The target is a transcriptional repressor from Verrucomicrobiota: MNCSSPSKKLDYALAVLKERGHRLTSPRRAILELMAEESRPLAAEDIRKQVERQNPCDLATVYRNMDTCLDAGIVQKCMLENGKILFELVGEHDHHHHIICRKCERTERINLCLADEMEEIATSLGFTEVDHVMELYGVCGDCRKAS

The starting antibody Fv, numbered sequentially along each chain: VH: EVQLVESGGGLIQPGGSLRLSCVVSGFTISDYAVSWIRQAPGKGLEWVSVIFSDGDTDYADSVKGRFTISRDSSQNTLYLQMNSLRAEDTAVYYCARQISALDAWGQGTLVTVSS VL: DIQMTQSPSPLSASVGDRVTITCQASQDIYNELNWYQQKPGKAPKLLIHDASTLQAGVPSRFSGSGSGTDFTFTISSLQPEDIATYYCQQDLNTPWTFGGGTKVEIK

Backbone model:
């Protein structure tokens, strides 16, 4: 399994939305471009703020686009322990996992392409249509130093 | 077995109105973007209008304000209402479905606008 | 609006020849370029989407390449049944636009 590059994730996301008959508007492209370039999940307000620099974009627009992308499987949620939702663009066959700081909510993507190996193990045990869910929680270096 | 079948073409005088229909089978019309494309006699292809899966629409500048695209999901049918017709609207009108591109086309219906 | 300039038009070639048609976009359209074949009296048929991806059931003598603004469509060995007009089309932004077409004739 590959860990998709930003340009591949963008191309895949645009292709999926196009195939589902969605219009690829300037705000939508700007949102997807931003998310493809970011290495970590983003809150909707952060997406809005950065996109607004180039395109009119209110929070309702961001949430509508996130709903569309979630339904299409090209965005995933990352939930902080307090229930705050972050959004991340995913590529084809991309397996995204996060480590989340319990104290400051710093969120890092775990950049390991483990899905092929895990799927091969499940298949060798006779399973098909394999999915998994994994989030990690810990304390980041900055928060450990501050204590 | 995807099929698109246009109808409603004919001869009309300038300023007149006409409604084209495109009955589709083998797919649900509201799951895809579907378009009208036209071709004047001896000329190239010109995109006319699209309706996206969420119902959003767009039009070529040459028809904006005069033509209206719509669909009826219960009848799996695409429509093009053409008002204020002009001689330059004379063409074969195709309906087409988009997946990666316009992958399925009807056989077209001829609209002739003649004064 | 994105203009598509297609050349040559028309084109005459012999059976077995390699045929090349080019298409130039007025701005970067990435790989959002499609190729269609239209035989006389028939609806267009999609041959290639996303610049280079061959549609299922299309013979392998057809190919496409390019990205950005410059695109190429190739028939590696022209067959009598390939007499048609070929169109490029961008679908990055509405209005979606077609090239002017290239009529391919057999000498």
């Amino acid at each position: 399994m590959n860990c998709s590059s930003p340009s591949k994730k963008l191309d895949y996301a645009l292709a999926v939305l196009k195939e589902r008959g969605h219009r690829l508007t300037s705000p939508r492209r700007a949102i997807l471009e931003l998310m493809a370039e970011e290495s970590r999940p983003l809150a909707a307000e952060d997406i809005r703020k950065q996109v607004e620099r180039q395109n009119p974009c209110d929070l309702a627009t961001v949430y509508r686009n996130m709903d569309t992308c979630l339904d299409a499987g090209i965005v995933q949620k990352c939930m902080l322990e307090n229930g705050k939702i972050l959004f991340e663009l995913v590529g084809e066959h991309d397996h995204h996992h996060h480590i989340i700081c319990r104290k400051c909510e710093r969120t890092e993507r775990i950049n390991l392409c483990l899905a092929d190996e895990m799927e091969e193990i499940a298949t060798s045990l006779g399973f098909t249509e394999v999915d998994h869910v994994m989030e990690l929680y810990g304390v980041c270096g900055d928060c450990r130093k501050a204590s | 077995e995807v099929q698109l079948v246009e109808s409603g073409g004919g001869l009309i005088q300038p300023g007149g109105s006409l409604r084209l229909s495109c009955v589709v089978s083998g797919f649900t019309i509201s799951d895809y973007a579907v378009s009208w494309i036209r071709q004047a006699p001896g000329k190239g292809l010109e995109w006319v209008s699209v309706i996206f899966s969420d119902g959003d629409t767009d039009y070529a500048d040459s028809v904006k304000g005069r033509f209206t695209i719509s669909r009826d999901s219960s009848q799996n049918t695409l429509y093009l209402q053409m008002n204020s017709l002009r001689a330059e609207d004379t063409a074969v009108y195709y309906c087409a479905r988009q997946i990666s591109a316009l992958d399925a086309w009807g056989q077209g219906t001829l609209v002739t606008v003649s004064s | 609006d994105i203009q598509m300039t297609q050349s040559p038009s028309p084109l005459s070639a012999s059976v077995g020849d390699r045929v090349t048609i080019t298409c130039q976009a007025s701005q970067d359209i990435y790989n959002e370029l499609n190729w269609y074949q239209q035989k006389p009296g028939k609806a267009p048929k999609l041959l290639i989407h996303d610049a280079s991806t061959l549609q299922a059931g299309v013979p392998s003598r057809f190919s496409g390449s390019g990205s950005g603004t410059d695109f190429t469509f190739t028939i590696s060995s022209l067959q009598p049944e390939d007499i048609a007009t070929y169109y490029c089309q961008q679908d990055l932004n509405t209005p979606w636009t077609f090239g002017g077409g290239t009529k391919v004739e057999i000498k």

Every structure and every effect on binding described here is a computed prediction rather than a measurement.

## Candidate 1

The first changes are VH S53G/S100R. VH Ser53 hydrogen-bonds to the backbone of target Arg20 and Gly21, while VH Ser100 bonds to target Glu19 and makes a backbone hydrogen bond with Lys18. The sequence containing these changes is predicted to bind more loosely, so the starting design remains the reference, the design to beat.

VH Arg100 gains a salt bridge with target Glu19 and rests against Ala15. VH Gly53, having no hydroxyl, keeps only a main-chain bond with target Gly21. That loss probably outweighs whatever the arginine adds.

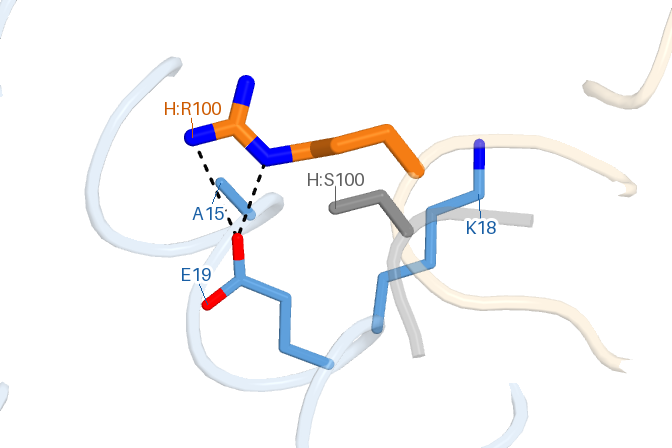
VH S100R beside target Ala15, Lys18 and Glu19, with the old side chain gray, the new one orange and target residues blue. In every panel, a dashed line is a polar contact in that particular model; the text follows the consensus of the predictions, so the two can differ.

## Candidate 2

Next, VH T57H/S100R joins VL E32Q. VH Thr57 only grazes target Arg23, VH Ser100 bonds to target Lys18 and Glu19, and VL Glu32 forms a salt bridge with that lysine. Owing to these changes, the modelled complex strengthens, and this candidate becomes the reference.

VH Arg100 lies along target Ala15 and Glu19, pairing with the glutamate's charge. VL Gln32 holds target Lys18 by a hydrogen bond, and VH His57 stays peripheral. The new salt bridge plausibly helps, though no change is isolated. Since S100R appears in both candidates, S53G looks responsible for the earlier loss.

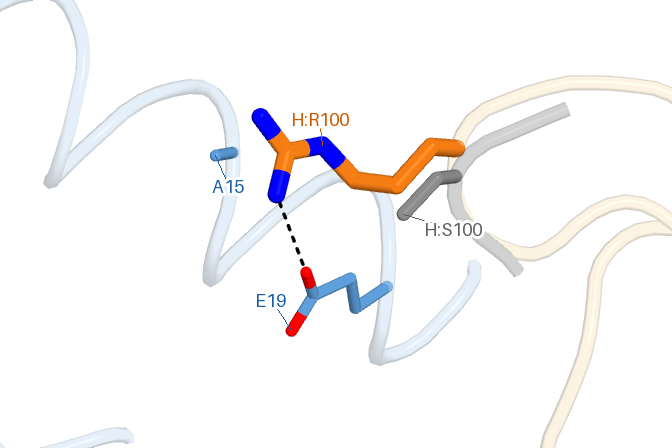
VH S100R with target Ala15 and Glu19.

## Candidate 3

Now consider VH Y32N/F52Y/R100W. VH Tyr32 skims target Glu19 and Gly21, VH Phe52 covers target Gly21, His22 and Arg23, and VH Arg100 pairs with target Glu19. For predicted binding, this combination is very harmful, and it is dropped.

VH Trp100 still touches target Glu19 but cannot form a salt bridge, and VH Tyr52 loses target Gly21. Either could explain the decline. New bonds appear, including one from VH Asn32 to the backbone of target Glu19, but apparently do not compensate.

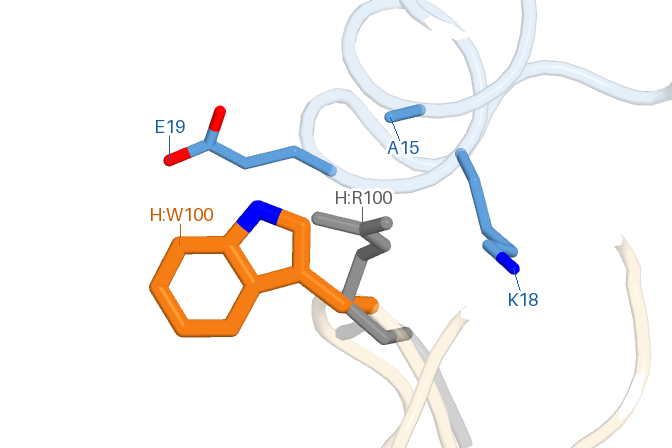
VH R100W with target Ala15, Lys18 and Glu19.

## Candidate 4

VH Y32N/S53N/D56W replaces the peripheral tyrosine, the serine that bonds to the target backbone, and an aspartate paired with target Arg23. These changes are predicted to weaken binding greatly, and the reference stands.

The antibody cannot be placed reliably, so its new contacts are unknown. Tryptophan cannot supply the aspartate's charge, and asparagine may fit poorly where the small serine sits.

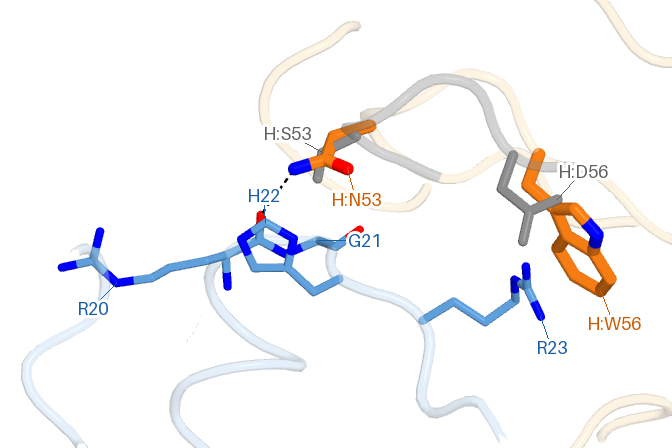
VH S53N/D56W with target Arg20, Gly21, His22 and Arg23.

## Candidate 5

VH I99N and VL D91W/T94Q alter both CDR3 loops. VH Ile99 rests on target Glu19, VL Asp91 forms a salt bridge with target Lys18, and VL Thr94 hydrogen-bonds to target Arg23. The changes make predicted binding much weaker and are discarded.

No trustworthy arrangement emerges. One reasonable suspicion is that a bulky, neutral ring at VL 91 deprives the lysine of a charge partner and crowds it.

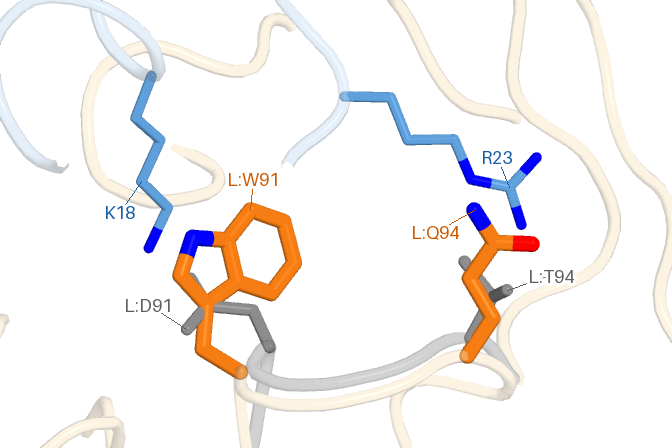
VL D91W/T94Q overlaid on the reference pose, with target Lys18 and Arg23.

## Candidate 6

Here we have VH D56S/H57Y/I99T. VH Asp56 pairs with target Arg23, which VH His57 hardly reaches, and VH Ile99 leans on target Glu19. The sequence containing these changes is expected to bind more loosely, so candidate 2 remains the reference.

VH Ser56 and Thr99 make only faint contact, and VH Phe52 slips off target Gly21. VH Tyr57 gains a backbone hydrogen bond with target Arg23, but this is probably a poor exchange for a salt bridge.

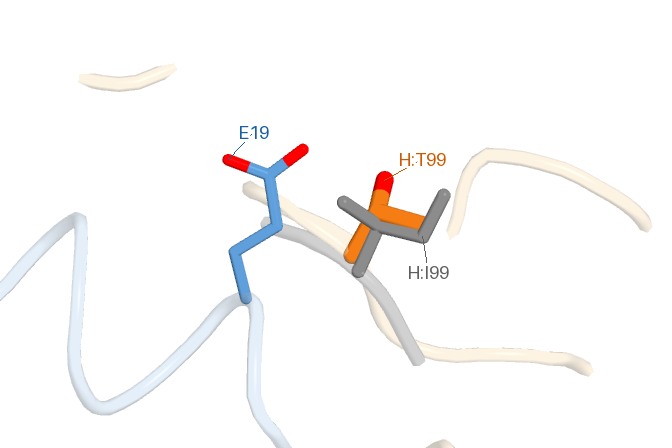
VH I99T with target Glu19.

## Candidate 7

This candidate combines VH F52H/I99L with VL L92F. VH Phe52 lies against the target loop from Gly21 to Arg23, VH Ile99 meets target Glu19, and VL Leu92 brushes target Arg29. Owing to these changes, the modelled complex weakens sharply, and none is kept.

The placement is too uncertain to show contacts. Smaller, more polar histidine may cover the loop less well than phenylalanine, although the other changes could also matter.

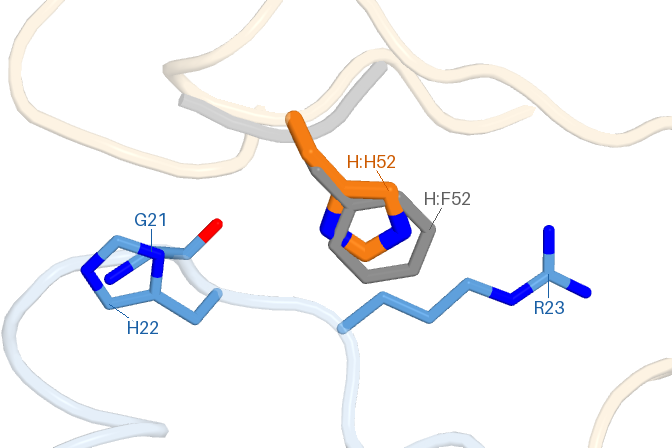
VH F52H overlaid on the reference pose, with target Gly21, His22 and Arg23.

## Candidate 8

VH Y32Q and VL Y30W each replace a CDR1 tyrosine. VH Tyr32 skims target Glu19 and Gly21, while VL Tyr30 has no consistent contact. For predicted binding, the pair is beneficial, and it enters the reference.

VL Trp30 spreads across target Leu10, Leu14, Arg29 and Glu33, all in helices. Its broad ring suits the leucines and the carbon stems of the charged residues. Elsewhere, VL Gln32 reaches target Leu14, VL Leu92 settles against target Arg29, and VL Asp50 pairs with target Lys18 as VH Gln98 loses it. Because VH Gln32 stays marginal, the tryptophan is the likelier source of the gain.

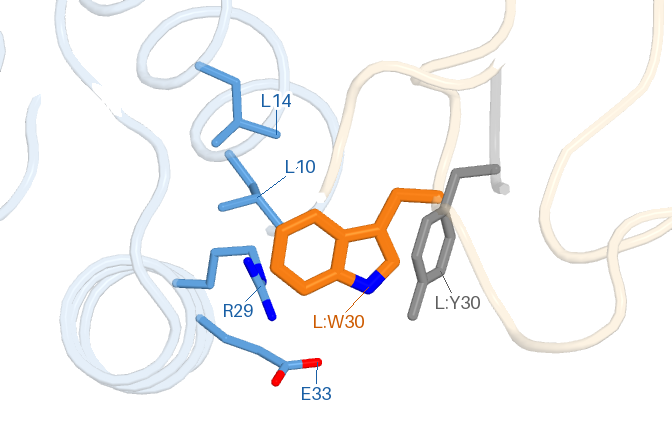
VL Y30W with target Leu10, Leu14, Arg29 and Glu33.

## Candidate 9

VH Q32H/F52Q changes the glutamine at the fringe of target Glu19 and Gly21, and the phenylalanine covering the target loop. The pair is predicted to weaken binding severely and is set aside.

The antibody now docks differently. VH Gln52 touches target His22 and Arg23 and bonds to the latter's backbone, but misses Gly21. VH His32 has no lasting contact. The shift suggests that the phenyl ring helps set the antibody's orientation.

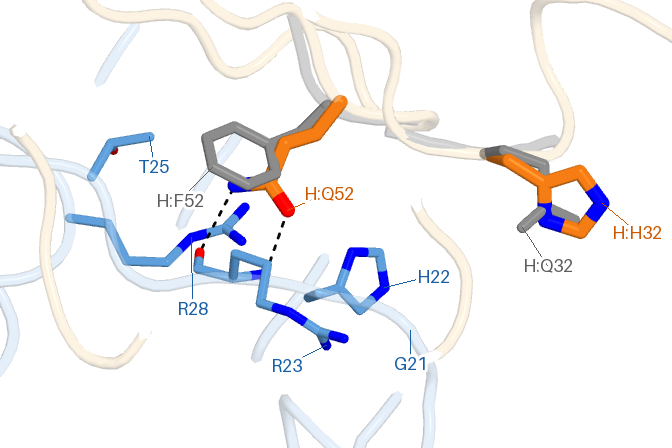
VH Q32H/F52Q with target Gly21, His22, Arg23, Thr25 and Arg28, the reference binder overlaid on the new pose.

## Candidate 10

VH S53G returns, now with VL D91E/N93G. VH Ser53 bonds to the target backbone, VL Asp91 pairs with target Lys18, and VL Asn93 touches and hydrogen-bonds to target Arg29. The sequence containing these changes is predicted to bind more loosely, leaving candidate 8 as the reference.

VL Glu91 preserves the salt bridge. VL Gly93 nearly releases target Arg29, though VL Leu92 gains a backbone bond to it. VH Gly53 again lacks the serine's side-chain bonds, making it the leading suspect.

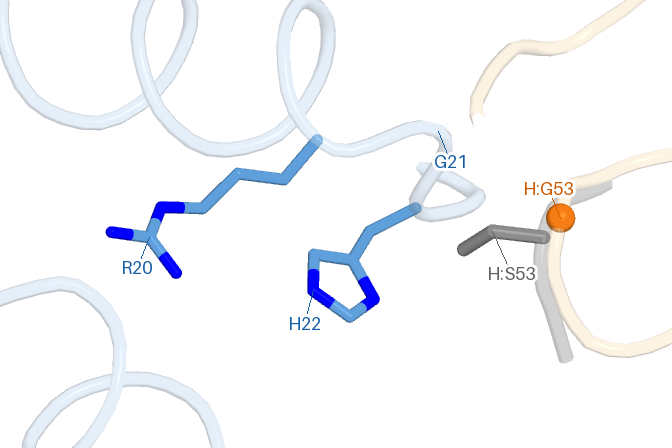
VH S53G with target Arg20, Gly21 and His22.

## Candidate 11

Take VH S53N/I99V with VL D91Y. VH Ser53 engages the backbone of target Arg20 and Gly21, VH Ile99 by now only grazes target Lys18 and Glu19, and VL Asp91 pairs with that lysine. The changes make computed binding far weaker and are not retained.

There is no dependable structure to inspect. Disturbing two polar anchors probably matters more than trimming the isoleucine.

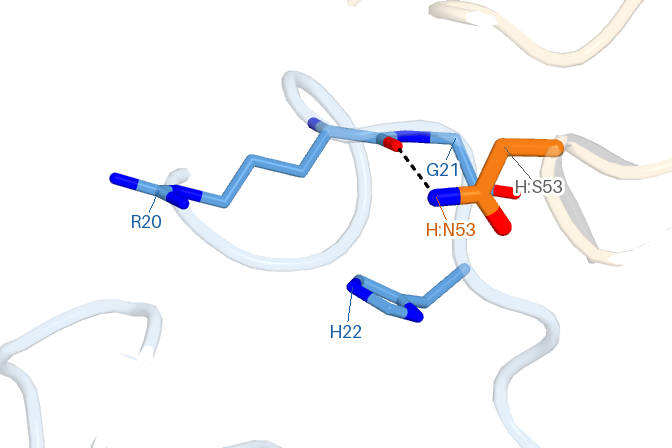
VH S53N with target Arg20, Gly21 and His22.

## Candidate 12

VH H57N/D58N alters neighbours in CDR-H2. VH His57 scarcely meets target Arg23, whereas VH Asp58 forms a salt bridge with it. Owing to this pair, the complex is predicted to weaken greatly, and the reference holds.

Again the binding geometry is unresolved. Asparagine has nearly the shape of aspartate, so lost charge at VH 58 is the simplest explanation, though H57N may contribute.

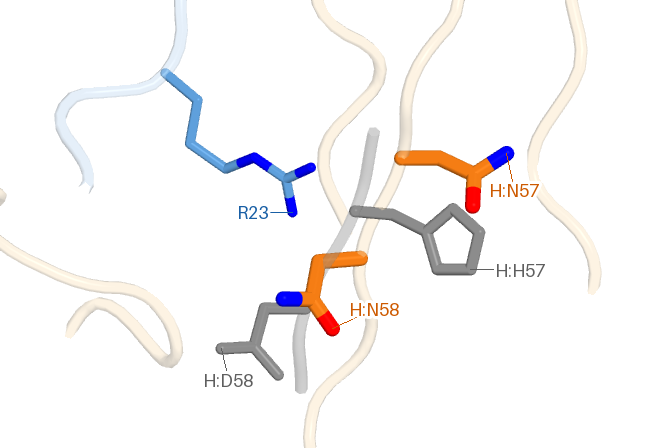
VH H57N/D58N with target Arg23.

## Candidate 13

Now VH Q32H/I99D accompanies VL N93S. VH Gln32 and Ile99 make only glancing contacts around target Glu19, while VL Asn93 hydrogen-bonds to target Arg29. For predicted binding, the combination is beneficial, and it becomes the reference.

VH Asp99 makes a main-chain hydrogen bond with target Glu19, and VL Asp91 now also packs against target Lys18. Yet VH Asp99 brings a like charge near the glutamate, and VH Arg100 loses its packing there while keeping the salt bridge. VH His32 and VL Ser93 hardly touch the target. CDR-H3 may be better seated, but the contacts do not clearly explain the gain.

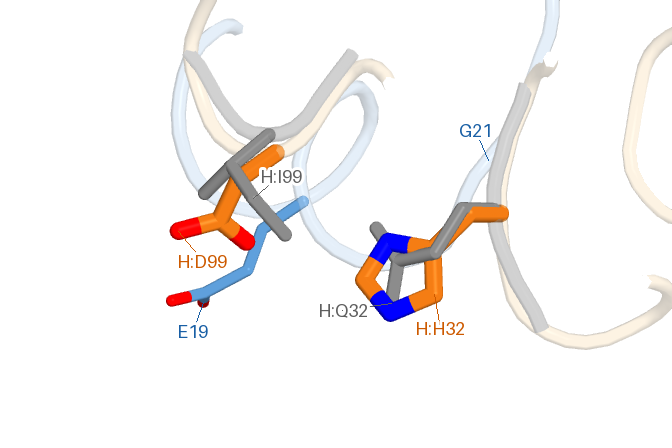
VH Q32H/I99D with target Glu19 and Gly21.

## Candidate 14

Consider VH H32N/F52D with VL D91K. VH His32 is peripheral, VH Phe52 rests on target His22 and Arg23, and VL Asp91 packs and pairs with target Lys18. These changes are expected to weaken binding greatly and are rejected.

No reliable complex is obtained. Chemically, VL Lys91 would face another positive charge, and VH Asp52 would remove the ring covering the loop, so both are likely liabilities.

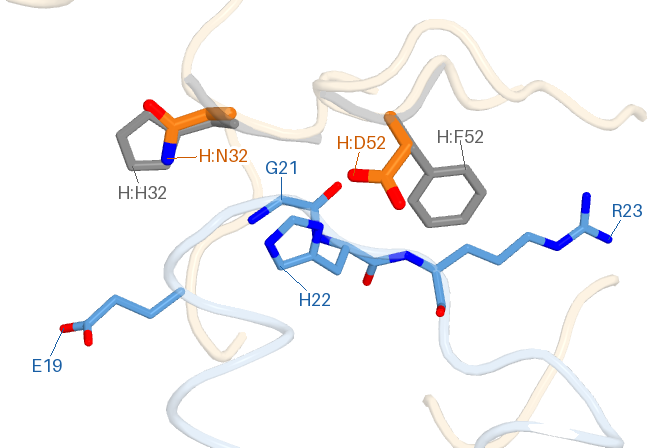
VH H32N/F52D overlaid on the reference pose, with target Glu19, Gly21, His22 and Arg23.

## What the target wants

Candidate 13 is the best design, with a confidently modelled interface and far stronger predicted binding than the start. It carries VH Y32H/T57H/I99D/S100R and VL Y30W/E32Q/N93S.

Its sequence is: VH: EVQLVESGGGLIQPGGSLRLSCVVSGFTISDHAVSWIRQAPGKGLEWVSVIFSDGDHDYADSVKGRFTISRDSSQNTLYLQMNSLRAEDTAVYYCARQDRALDAWGQGTLVTVSS VL: DIQMTQSPSPLSASVGDRVTITCQASQDIWNQLNWYQQKPGKAPKLLIHDASTLQAGVPSRFSGSGSGTDFTFTISSLQPEDIATYYCQQDLSTPWTFGGGTKVEIK

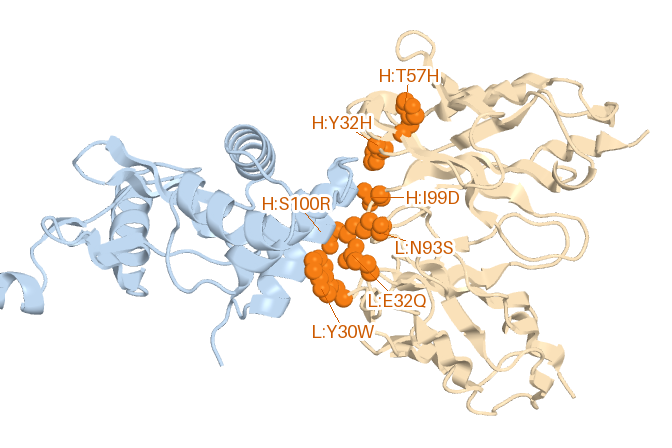
The final complex, with the target pale blue, the binder pale orange and side chains that differ from the start as orange spheres.

The predictions favor matching the target's charges: aspartates at VH 56 and 58 for target Arg23, acidic residues at VL 50 and 91 for target Lys18, and arginine at VH 100 for target Glu19. VL Thr94 and Gln32 add neutral hydrogen bonds to target Arg23 and Lys18, respectively.

They also favor close fit. The target stretch from Arg20 to Arg23 suits phenylalanine at VH 52 and serine's small hydroxyl side chain at VH 53, while the patch around target Leu10 and Leu14 suits tryptophan at VL 30. VH 32, 57 and 99 and VL 93 offer some room for variation.

Because the changes come in groups, each single-position lesson is an inference. Still, the predictions consistently disfavor candidates that replace VH Phe52 or Ser53, neutralize VH Asp56 or Asp58, or put an aromatic or positive side chain at VL 91.